# Designing a minibinder against an Acidobacteriota DUF402 protein

This site on a DUF402 domain-containing protein from Acidobacteriota poses a mixed chemical problem. A strand offers backbone hydrogen bonds, while the helix beside it presents hydrophobic side chains among arginines and a glutamate. A binder has to cover the nonpolar surface without leaving the polar groups unpaired.

Target sequence: MTSELHAQATTDVPIIVHARKLDGRLHRRWDARLVEQTGALVVLDGVFVEEVQHPLLGLIARGTLSTEYYWTDRWYSVFRFREPDGRLRNYYCNLNQPARFDGRVLSFIDLDIDVLVAPDFSYRVLDEDDFARHAEEFNYSTELRAQVRRALIELLALIERREFPFNE

Starting minibinder: QEESFWFRLTAEQLELIKDTLDRLDARGGGSSEEADRILERFARAARSGDLDDFFEDLRELYDELQ

The 66-residue binder lays its N-terminal loop along the target strand around Y123, and its first two helices meet the target helix that carries R149 and E160. All structures here are computed, and every statement about binding rests on a prediction rather than a measurement. Each variant is made from the running best, initially the starting design, and compared with it.

1. W6P replaces a tryptophan in the binder's loop that rests against target L116, A118, S122, Y123 and R124. Per the model, binding moves sharply downward, and the substitution is discarded. Proline retains only R124. Elsewhere, binder R8 exchanges its hydrogen bond to the target's D120 backbone for a salt bridge with E160, and binder A43 meets target E128. The likely cost is the broad surface that the indole covers, and proline may also constrain the loop.

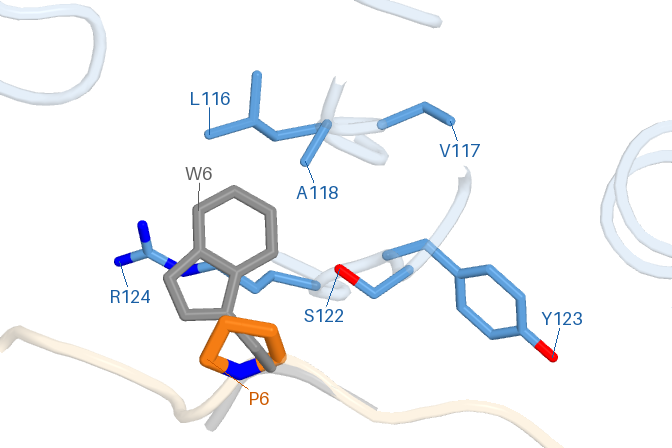
W6P beside target L116, A118, S122, Y123 and R124, with the old side chain in gray, the new one in orange and target residues in blue. Each close-up shows one of several predicted models, with close polar atoms joined by dashes; some don't hold up in repeat predictions, and the text doesn't count them.

2. F7V alters the next loop residue, which pairs its backbone with that of target Y123 and lies against Y123 and V125. With this substitution, predicted binding goes down steeply, so F7 stays. The model cannot place the variant reliably, leaving its contacts unknown. Valine has the same backbone groups, which suggests that the ring helps hold the loop where those groups can pair.

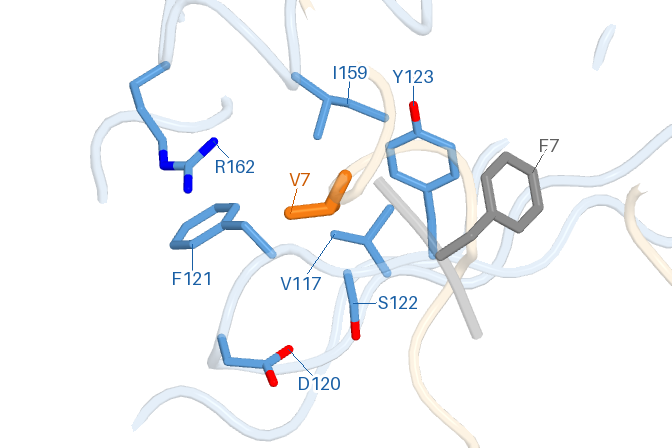
F7V, with the variant laid onto the earlier design's pose, near target F121, S122 and Y123.

3. S4Y puts a large aromatic residue in place of a loop serine that hydrogen-bonds to target R124. Given this change, the binder is expected to bind about as well as before, and S4 is kept. The tyrosine lies against target R124 and L126, while binder A43 gains contact with target E128. The added nonpolar contact may simply offset the lost hydrogen bond.

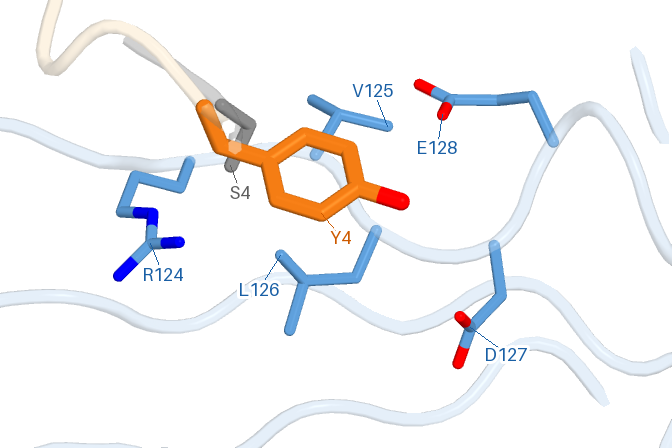
S4Y alongside the target stretch from R124 to E128.

4. L14A shortens a leucine in the binder's first helix that nestles against target L156, A157 and E160. Modelled binding falls far below that of the running best, which stands. No dependable bound arrangement emerges. Alanine probably cannot fill the space between the two helices, sacrificing the hydrophobic burial that leucine provides.

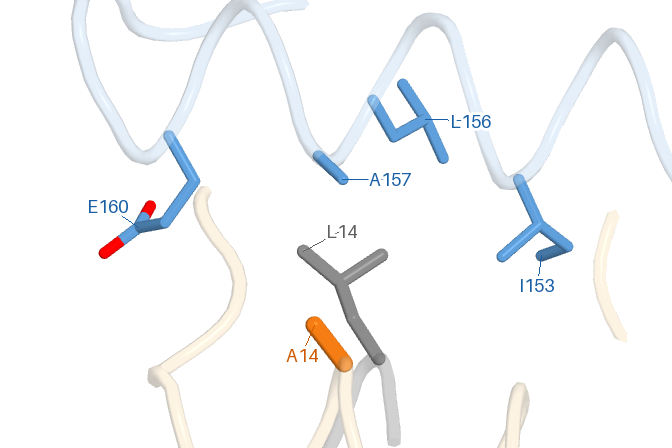
L14A facing target I153, L156, A157 and E160.

5. D22E lengthens an acidic side chain in the first helix that only grazes target R150. If you make this substitution, computed binding goes down, so D22 remains. The glutamate finds no lasting partner, and binder R8 loses its hydrogen bond to the backbone of target D120. Since charge is conserved, geometry may be responsible, but these small contact changes give no firm explanation.

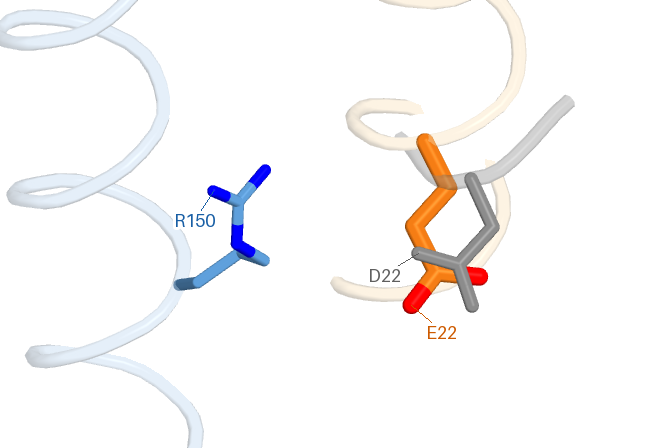
D22E near target R150.

6. L14W introduces a much larger side chain where the binder's leucine meets target L156, A157 and E160. The binder is predicted to bind far worse, and the leucine is retained. Here too the model settles on no trustworthy complex. Taken with L14A, this suggests a space of closely defined size, which alanine underfills and tryptophan overcrowds.

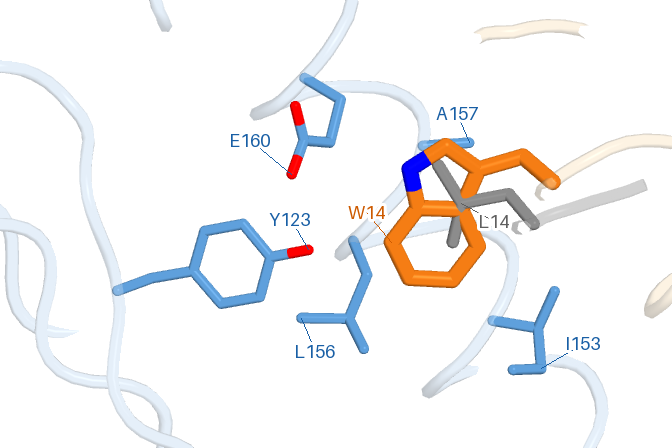
L14W among target Y123, I153, L156, A157 and E160.

7. A11L enlarges an alanine near the start of the first helix that makes only glancing contact with target E160. Per the model, binding moves strongly upward, and this variant becomes the running best. The leucine reaches target R161. Binder R8 also rearranges, forming a salt bridge with target E160 and shifting its hydrogen bond from the target backbone at D120 to F121. Leucine plausibly covers the nonpolar stem of R161. The new salt bridge may help, although it also appears in W6P without rescuing that variant.

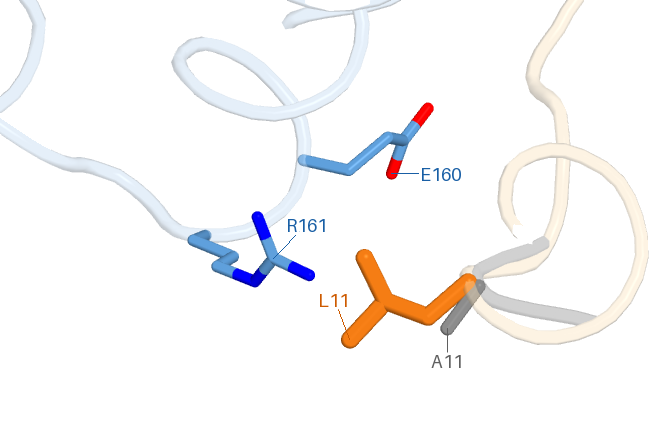
A11L next to target E160 and R161.

8. L39F changes a leucine in the binder's second helix that leans on target R149. With phenylalanine here, predicted binding goes up, and the running best now carries both A11L and L39F. The ring keeps R149 and extends to target I113 and L152. Binder S4 gains hydrogen bonds to target R124 and V125, while binder A35 and F42 ease away from target R149 and L156, respectively. The gain probably comes from covering a hydrophobic patch beyond leucine's reach.

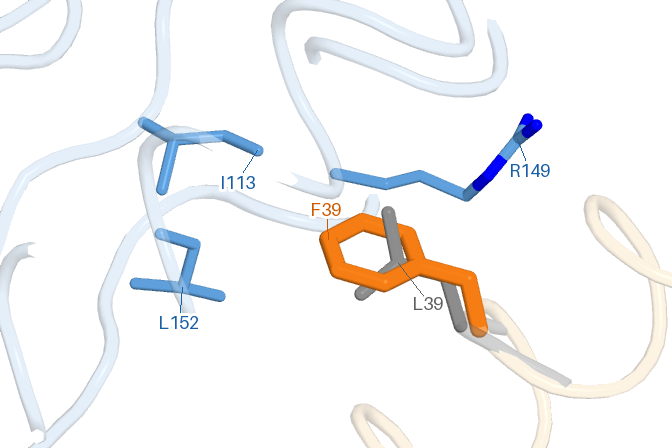
L39F with target I113, R149 and L152.

9. F39I swaps that ring, which touches target I113, R149 and L152, for a beta-branched aliphatic side chain. The binder is expected to bind worse, so F39 stays. Isoleucine holds only R149, and binder S4 loses its new hydrogen bonds. The earlier contacts of binder A35 and F42 return, and binder L9 settles against target Y123, apparently without compensating. Reach toward I113 and L152 seems to matter more than hydrophobicity alone.

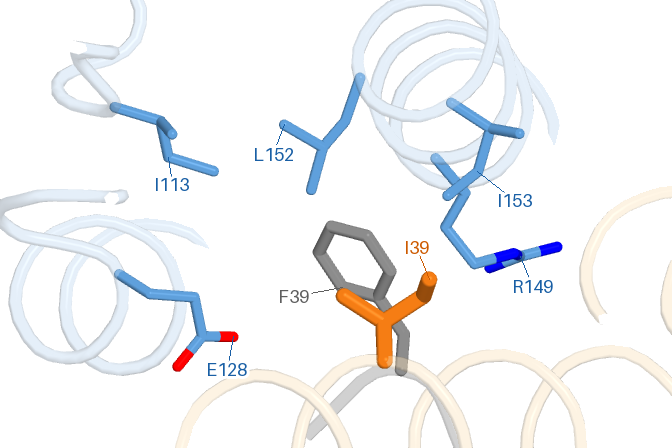
F39I amid target I113, E128, R149, L152 and I153.

10. E15A removes a charge from the first helix at a position with no persistent target contact. Modelled binding moves neither up nor down to any clear extent, and the substitution is not adopted. Alanine likewise stays clear of the target, though binder S4 loses its hydrogen bond to the backbone of target V125. Position 15 appears to contribute little to the interface.

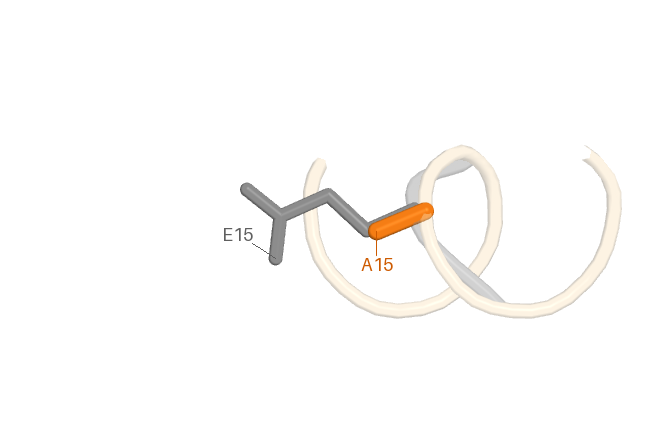
E15A on the binder, with no target residue close enough to be drawn.

11. D25K reverses the charge of a first-helix aspartate that forms salt bridges with target R149 and R150. If you make this change, computed binding goes down, and D25 is kept. Lysine has no stable partner on the target. Binder S4 also loses its bonds to target R124 and V125, and binder L14 loses contact with target E160. The likely cause is that attraction to the arginines gives way to repulsion.

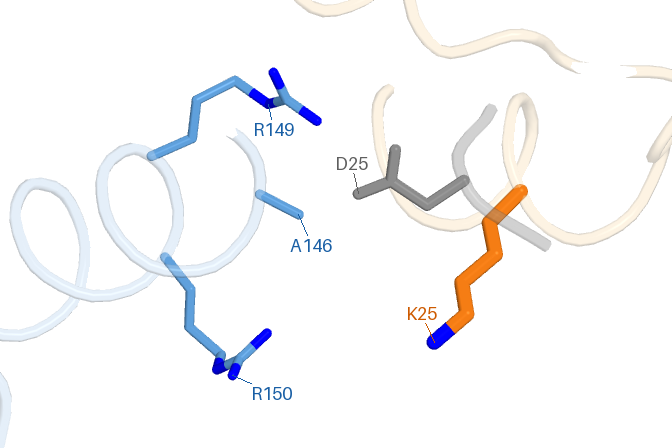
D25K opposite target A146, R149 and R150.

12. L21Q places a polar amide where a first-helix leucine rests on target R149. The binder is predicted to bind much as before, leaving the running best unchanged. Glutamine still lies against R149 and adds a hydrogen bond to it, so the arginine seems to accept either kind of neighbour. Binder S4's bonds to target R124 and V125 disappear here too, suggesting that their loss alone does not explain the setbacks in other variants.

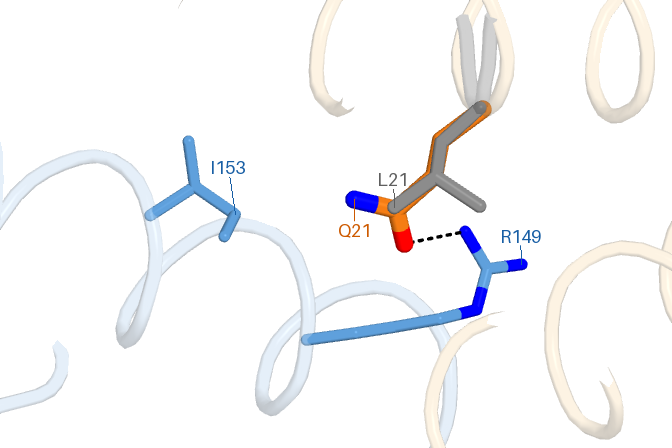
L21Q beside target R149 and I153.

13. I17L moves the branch point of a first-helix side chain that touches target I153. Per the model, binding stays about level, and I17 remains. Leucine preserves the contact, and binder K18 also reaches I153. Binder A43 leaves target E128, and binder S4 gives up its bonds to target R124 and V125. Either aliphatic shape appears adequate for this patch.

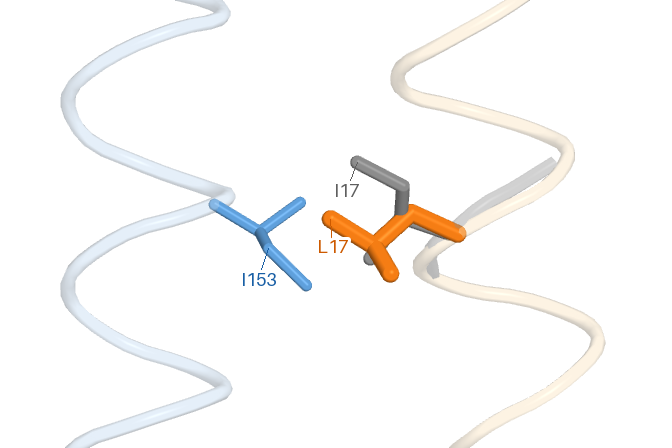
I17L against target I153.

14. F7Y adds a hydroxyl to the loop phenylalanine that contacts target Y123 and V125 and pairs with the Y123 backbone. Predicted binding essentially stays put, so the substitution is not carried forward. Tyrosine maintains both the pairing and the packing with Y123 but loses V125, and binder R8 loses its bond to the backbone of target F121. Set against F7V, this points to the aromatic ring as the important feature.

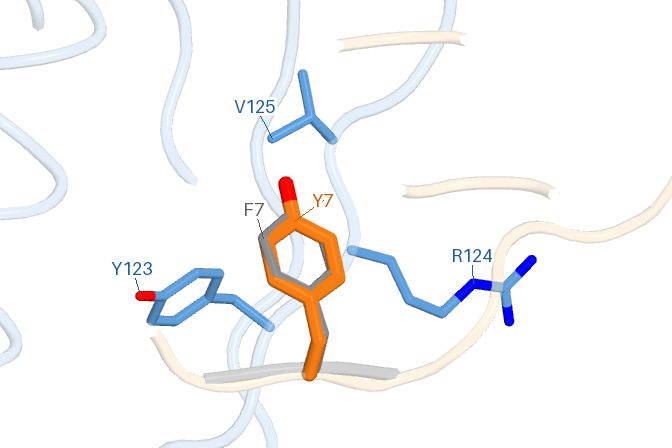
F7Y along target Y123, R124 and V125.

15. A35I adds bulk to a second-helix alanine that just brushes target R149. Given this substitution, the binder is expected to bind worse, and A35 is retained. Isoleucine makes no fuller contact, while binder D25 loses its salt bridge with R149. Binder S4 changes how it bonds to target R124 and releases V125. The larger side chain may disturb R149's pairing with D25 while supplying nothing in return.

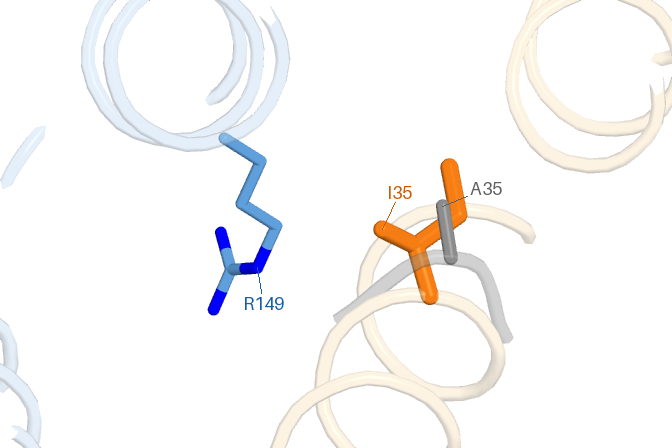
A35I close to target R149.

16. L9F enlarges a loop leucine whose backbone hydrogen-bonds to target Y123 and E160. Modelled binding moves far downward, so L9 stays. Those bonds survive, and the ring adds contact with target Y123 and L156. Binder L11 and F42 also reach target A157 and I153, respectively, but binder S4 and R8 lose hydrogen bonds to the target strand. The contacts do not explain so large a drop, though the ring could be straining the loop's fit.

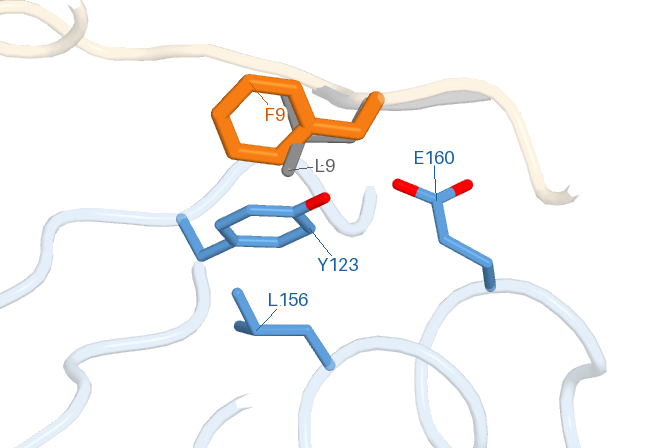
L9F near target Y123, L156 and E160.

The best design overall combines A11L and L39F. It is predicted to bind far better than the starting design, and its interface is modelled with confidence.

Final sequence: QEESFWFRLTLEQLELIKDTLDRLDARGGGSSEEADRIFERFARAARSGDLDDFFEDLRELYDELQ

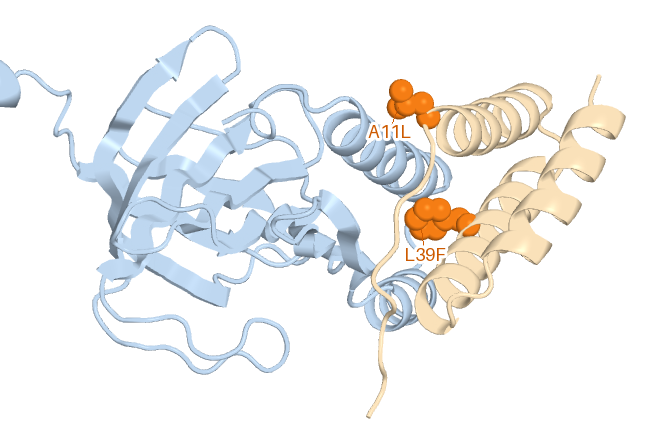
The whole final complex, with the target in pale blue, the binder in pale orange and the side chains from A11L and L39F as orange spheres.

Along the target strand, the predictions favor a binder loop that combines backbone hydrogen bonds with aromatic side chains. Binder W6 covers the surface around target L116, A118 and R124, and position 7 takes phenylalanine or tyrosine against target Y123. Binder R8 and the backbone of L9 link that strand to target E160, with leucine preferred over phenylalanine at position 9.

Along the target helix, they favor hydrophobic residues matched to the available space: leucine at binder position 11 against target R161, leucine at 14 against target L156 and A157, and phenylalanine at 39 reaching target I113 and L152. Aspartates at binder positions 22 and 25 suit target R150 and R149. Binder D36 and R47 also form salt bridges, though no variant tests them. Binder positions 4, 15, 17 and 21 tolerate the substitutions tried.

The predictions argue against removing the rings at binder positions 6, 7 or 39, making 14 much smaller or larger, adding bulk at 9 or 35, lengthening the acid at 22, or presenting a positive charge to the target's arginines from 25.